# Mutating a minibinder against an archaeal CBS domain-containing protein

A phenylalanine on a loop was the most distinctive residue of this site on the target, a CBS domain-containing protein from Archaea. All structures and affinity changes described here were predicted by computation, and none was measured in an experiment.

Target sequence: MRVKELMSADIVTVPSGATMKGAAGQMLHNGVGSVIVMNDGTPAGIITEMDALRVGYGTNRPFENVPVWKVMSRPLVTIEPSKTIQTAIGRMEKQGVKKLPVVSGFDLVGMLTMSDIVRNHGELLTEARNLESGHGSRDPDEWRGNDD

Starting binder, 73 residues: SRLERLFAAAEREPNSEEVWLALLRALGDEGAIDEAGRQFQRVLENDARFFFHLMGLPQVWPLFDRVKERQRQ

Backbone model:
């Protein structure tokens, strides 16, 4: 199973000139936990709900005065649409992220989340059960935030 | 020339932010937009994580915007 088969094409974004008020507004209005910061069609970074909490807790500044480029996670951890879901899971675990923007060349083409993988886990669960007889894979810490 | 030295430096240190910022600035100053596009593609093919590190730097955006505009033409 490939990333392009599970990825969402509906990607919530903000422009690179936006503030955290714009980013938080997009998350709230679209019911999503993260937004992609875009520079002219190319992804530049990602902002999460945890990032918004850090700004609100760690600064004495209203969100409208905090530019997204000062907050967004860098480098952006991405995956290609032709990669396998197994590769995507490994990359999420290794980098401590729950979501991967899917990029083809310079262009954002989708978003893959651990939730998307879990919803389609029937075949993955069967494979995990087969591996348990030897050394089953462990559940990743899929809910750990990216603090770095 | 300056560009020749910067290309050589980028070859020696292919993931150095300082070297790439200097090279990309020089390409923009000389109006070498097609070459800048080739260099962005080369960085992406070599190390996508480093490419997106550069894309997160606002000083890169004006040159990258010119590259994207040139590619639309």
């Amino acid at each position: 199973m490939r990333v392009k088969e599970l990825m969402s094409a509906d990607i919530v974004t903000v422009p690179s000139g936006a503030t955290m008020k714009g980013a938080a507004g997009q998350m709230l209005h679209n019911g999503v936990g993260s937004v992609i910061v875009m520079n002219d069609g190319t992804p530049a970074g990602i902002i999460t709900e945890m990032d918004a909490l850090r700004v609100g807790y760690g600064t004495n500044r209203p969100f409208e005065n905090v530019p997204v480029w000062k907050v967004m996670s860098r480098p952006l951890v991405t995956i290609e649409p032709s990669k396998t879901i197994q590769t995507a899971i490994g990359r999420m675990e290794k980098q401590g992220v729950k979501k991967l923007p899917v990029v083809s060349g310079f262009d954002l083409v989708g978003m893959l989340t651990m939730s998307d993988i879990v919803r389609n886990h029937g075949e993955l669960l069967t494979e995990a059960r087969n591996l348990e007889s030897g050394h089953g894979s462990r559940d990743p810490d899929e809910w750990r935030g990216n603090d770095d | 020339s300056r560009l020749e030295r910067l290309f050589a430096a980028a070859e020696r240190e292919p993931n150095s932010e300082e070297v790439w910022l200097a090279l990309l600035r020089a390409l923009g100053d000389e109006g070498a937009i097609d070459e800048a596009g080739r260099q962005f593609q080369r960085v992406l093919e070599n190390d996508a994580r480093f490419f997106f590190h550069l894309m997160g730097l606002p000083q890169v955006w004006p040159l990258f915007d010119r590259v994207k505009e040139r590619q639309r033409q």

In the starting model, binder residues F40, L44, F51 and F64 gathered around that phenylalanine, target F106. The binder's F52 lay against target P43, L76, T78 and V103, while its fifth helix reached target N39, D40, W69 and D107.

## 1. L57D

L57D was expected to reduce affinity sharply relative to the starting design. The leucine, in a binder loop, had only grazed target R74, yet with aspartate no reliable binding mode emerged. So slight a contact did not explain the loss, especially as aspartate might have paired with the arginine.

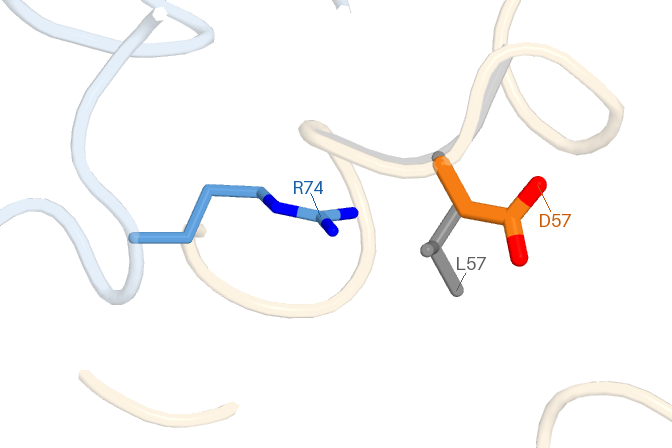
L57D near target R74, with the old side chain in gray, the new one in orange and the target residue in blue. Only one of the repeated predictions is pictured each time, with dashes for its possible hydrogen bonds; only those that persist from model to model count as bonds in the text.

## 2. F51D

A large reduction in affinity was also predicted for F51D. The phenylalanine on binder helix 4 had rested against target F106, and the variant could not be placed confidently. Aspartate probably both removed aromatic packing and brought a charge into a nonpolar cluster.

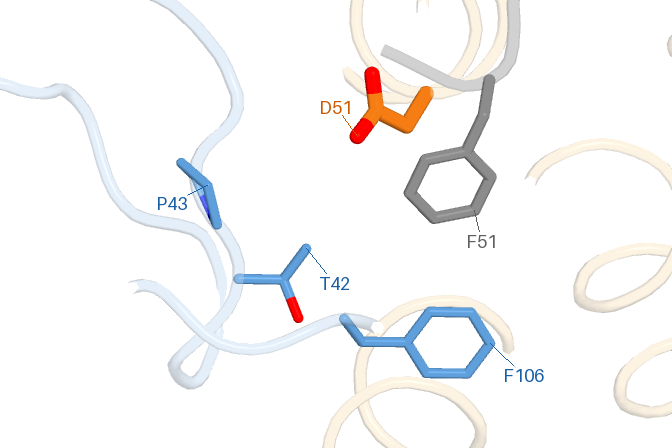
F51D laid onto the earlier design's pose, with target T42, P43 and F106.

## 3. Q41R and H53L

Together, Q41R and H53L were expected to enhance affinity, and both were carried forward. On helix 3, R41 packed against target F106, which glutamine had only brushed. On helix 4, L53 lay against target R74 and P75, whereas histidine had scarcely reached P75. The added packing apparently outweighed a lost backbone hydrogen bond from binder G56 to R74, though this variant could not divide the credit.

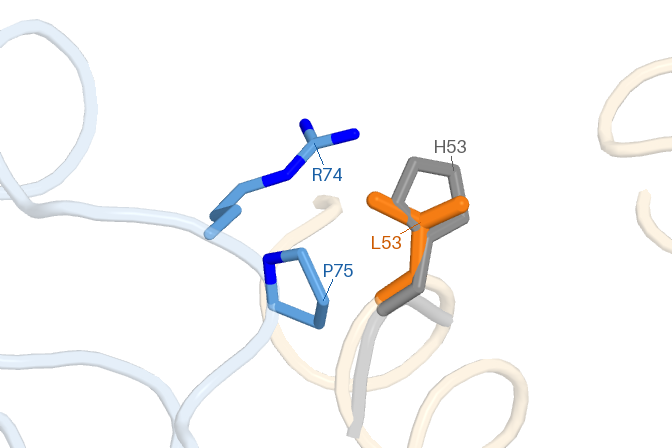
H53L beside target R74 and P75.

## 4. Q71E

Adding Q71E enhanced predicted affinity and gave a new best design so far. Both side chains at this helix 5 position merely skimmed target F106, but binder W61 gained packing against target A44 and M72. The benefit may therefore have come indirectly, from a small shift in how the helix sat.

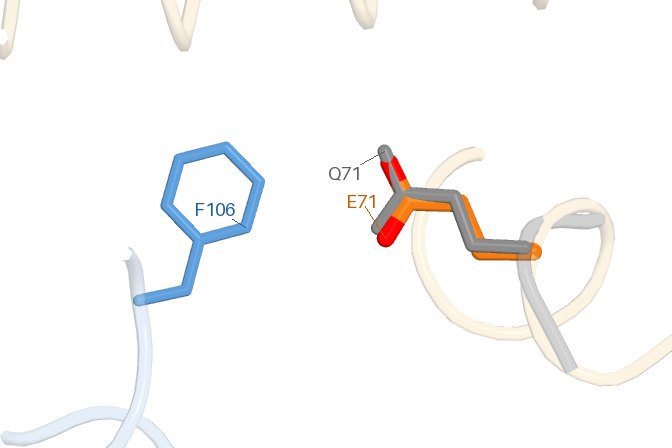
Q71E beside target F106.

## 5. F51V and R72K

The pair F51V and R72K was expected to reduce affinity greatly. Binder F51 had packed against target F106, and binder R72 had formed a salt bridge with target D40; the variant had no dependable pose. Valine may have left a gap, or lysine may have bridged less well, but their effects were not separable.

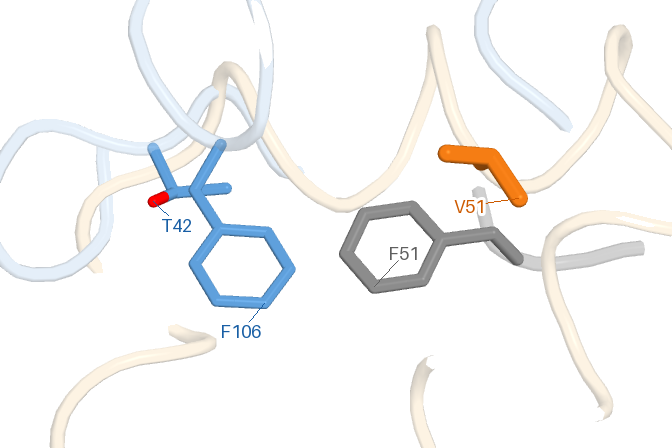
F51V laid onto the earlier design's pose, with target T42 and F106.

## 6. R41I and L44V

With R41I and L44V, predicted affinity fell steeply. Both original helix 3 residues had contacted target F106, and L44 had also covered G105. No convincing complex remained. The shorter, β-branched replacements may have fallen short of this loop or weakened the helix, and either could have been responsible.

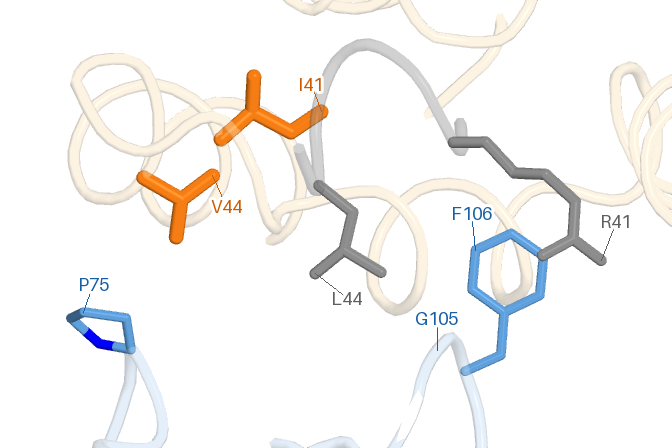
R41I and L44V laid onto the earlier design's pose, with target P75, G105 and F106.

## 7. D65S

D65S was expected to enhance affinity, and it joined the best design so far. The aspartate on helix 5 had hydrogen-bonded to target N39 but sat close to the negative charge of target D40. Serine touched both only lightly. Relief of the repulsion was probably worth more than the hydrogen bond.

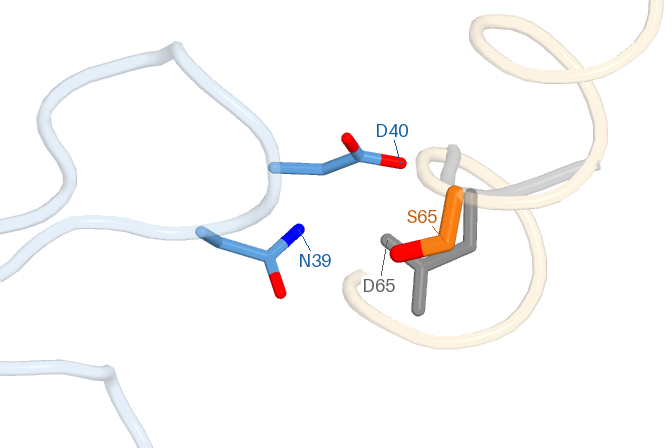
D65S beside target N39 and D40.

## 8. F40E

For F40E, the prediction was a severe reduction in affinity. The helix 3 phenylalanine had leaned on target F106, and glutamate left the binder without a credible pose. As at position 51, a carboxylate seemed a poor substitute for a ring in this cluster.

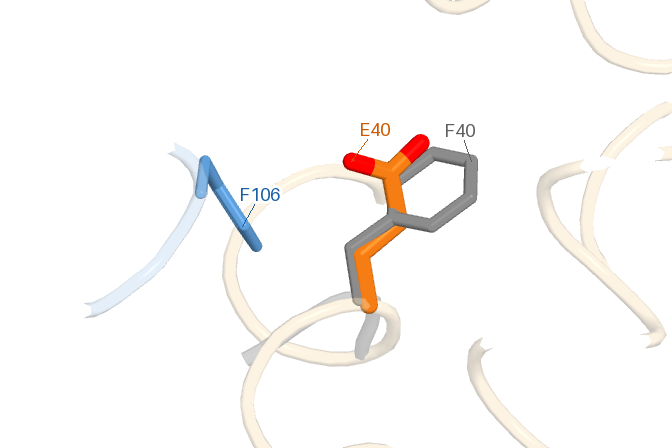
F40E laid onto the earlier design's pose, with target F106.

## 9. L53M

L53M left expected affinity essentially unchanged, so leucine stayed. By this stage L53 also made a backbone hydrogen bond to target R74. Methionine preserved that bond and the packing against R74 and P75, suggesting that either flexible nonpolar side chain fitted.

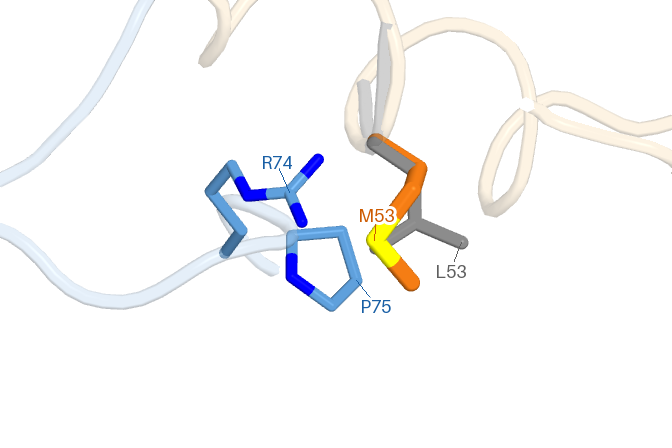
L53M beside target R74 and P75.

## 10. E71D

E71D was expected to reduce affinity and was not kept. Glutamate had made glancing contact with target F106, while aspartate made no lasting contact with the target. As the charge was the same, shorter reach or aspartate's lower helix propensity may have been the cause.

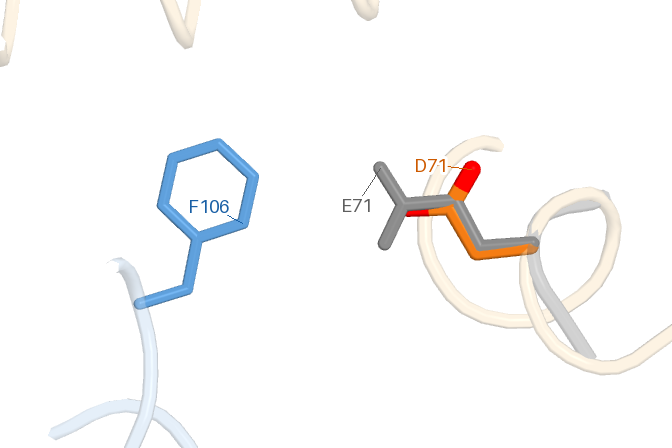
E71D with target F106.

## 11. R41M

R41M brought a large drop in predicted affinity. Arginine had packed against target F106, but the methionine variant could not be positioned reliably. The starting glutamine had supported a pose, unlike either variant with a nonpolar residue here, so a polar tip may have mattered. The contacts did not show why.

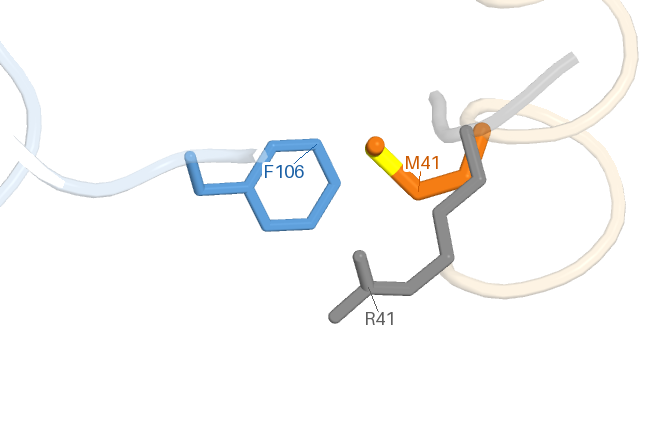
R41M laid onto the earlier design's pose, with target F106.

## 12. L53H

L53H, a return to the starting residue, was expected to reduce affinity strongly. Histidine only grazed target P75, giving up leucine's packing and the backbone hydrogen bond to target R74. R74 also lost a salt bridge with binder E17 and packing with binder L57, and binder W61 parted from target M72. This isolated the value of leucine, which appeared to help seat other parts of the interface.

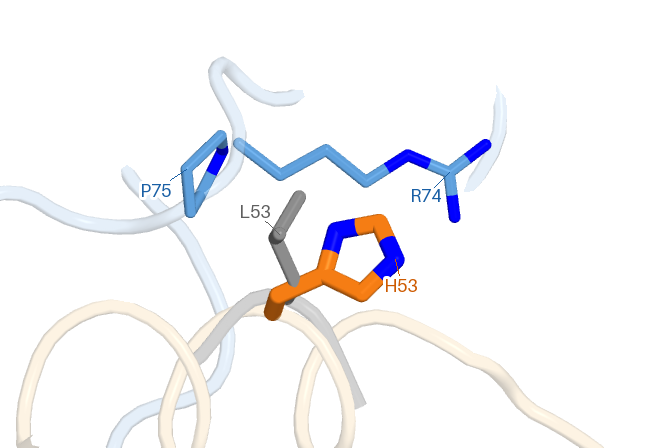
L53H with target R74 and P75.

## 13. Q59E and K68R

Combining Q59E and K68R made little difference to predicted affinity, and neither was retained. Position 59 on helix 5 stayed clear of the target in both forms. R68 kept lysine's salt bridge with target D107, but exchanged its contacts with target D40 and T42, including hydrogen bonds, for packing against F106. These changes may have balanced out.

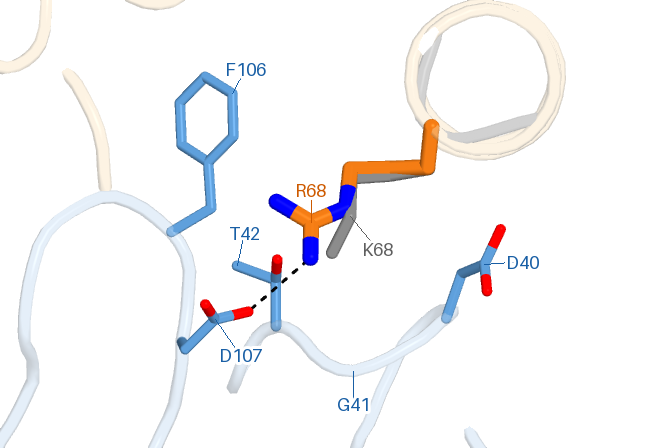
K68R with target D40, G41, T42, F106 and D107.

## 14. R72Q

R72Q was expected to reduce affinity drastically. Arginine on helix 5 had paired with target D40, and with glutamine no trustworthy pose was found. A neutral amide cannot form a salt bridge, which suggested that this charge pair helped hold the end of the helix in place.

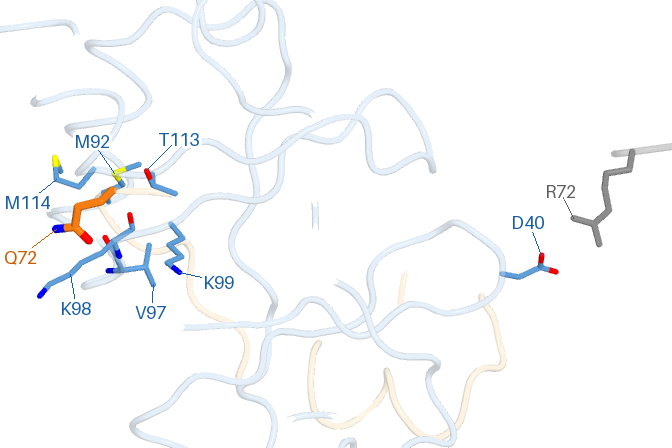
R72Q laid onto the earlier design's pose, with target residues including D40, K98 and K99.

## 15. L57W

With L57W, affinity was predicted to decline. Leucine in the binder loop now packed against target R74, whereas tryptophan hardly met it. Binder G56 regained its backbone hydrogen bond to R74, but the E17 salt bridge and L53 backbone hydrogen bond to that arginine disappeared. The bulky ring probably disturbed the arrangement around R74.

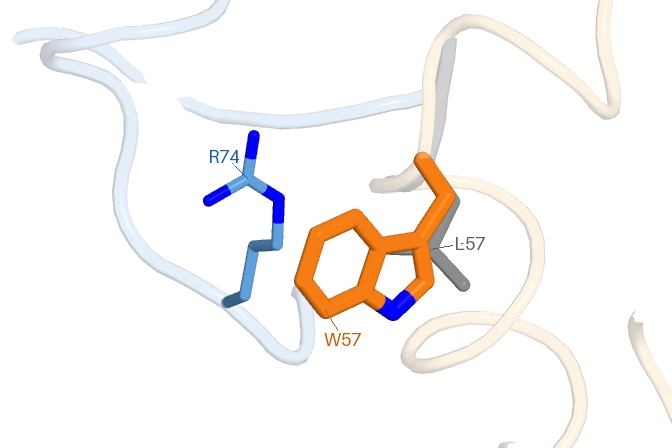
L57W near target R74.

## 16. R49S and F64Y

R49S with F64Y was expected to reduce affinity, and the pair was dropped. On helix 4, serine kept only a trace of arginine's packing against target P75. On helix 5, tyrosine preserved packing against target T42 and F106 and added a hydrogen bond to T42. However, binder K68 lost its hydrogen bond to the backbone of target D40 and its salt bridge with D107. The hydroxyl may have displaced K68, but neither mutation was tested alone.

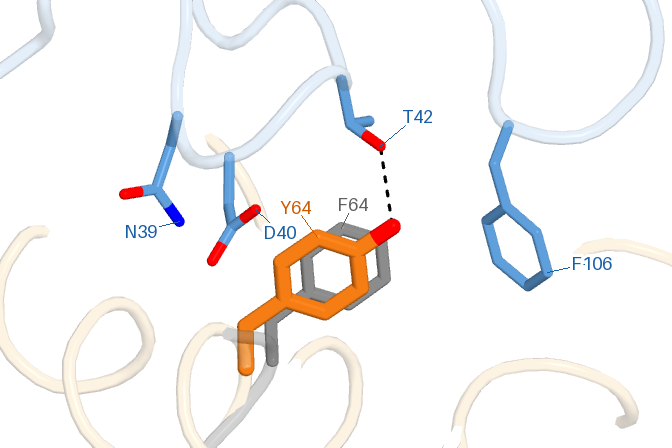
F64Y with target N39, D40, T42 and F106.

## The final design

The best design overall came from variant 7 and carried Q41R, H53L, D65S and Q71E. Together these mutations were expected to enhance affinity greatly over the start, and the interface was modelled with confidence.

Final sequence: SRLERLFAAAEREPNSEEVWLALLRALGDEGAIDEAGRQFRRVLENDARFFFLLMGLPQVWPLFSRVKERERQ

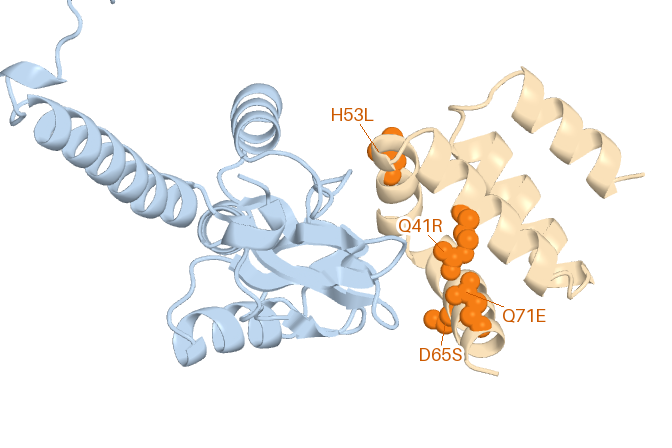
The whole final complex, with the target in pale blue, the binder in pale orange and side chains that differ from the start as orange spheres.

## What this target wanted from a binder

The predictions favored enclosing target F106 with aromatic and nonpolar side chains, supplied by binder F40, L44, F51 and F64, with arginine at 41 alongside. Around target R74 and P75, they favored leucine or methionine at binder position 53 and leucine at 57, with E17 providing a salt bridge. Binder F52 and W61 each covered a broad patch of the target, though neither was varied.

Along helix 5, the models favored complementing the target's acids: arginine at 72 for D40, lysine or arginine at 68 for D107, and neutral serine at 65. Glutamate was preferred at 71 despite its slight contact.

The predictions argued against acidic residues at binder positions 40, 51, 57 and 65, as well as methionine at 41, histidine at 53, tryptophan at 57, aspartate at 71 and glutamine at 72. β-branched replacements around target F106 also looked unfavorable, although they were tried only in double mutants.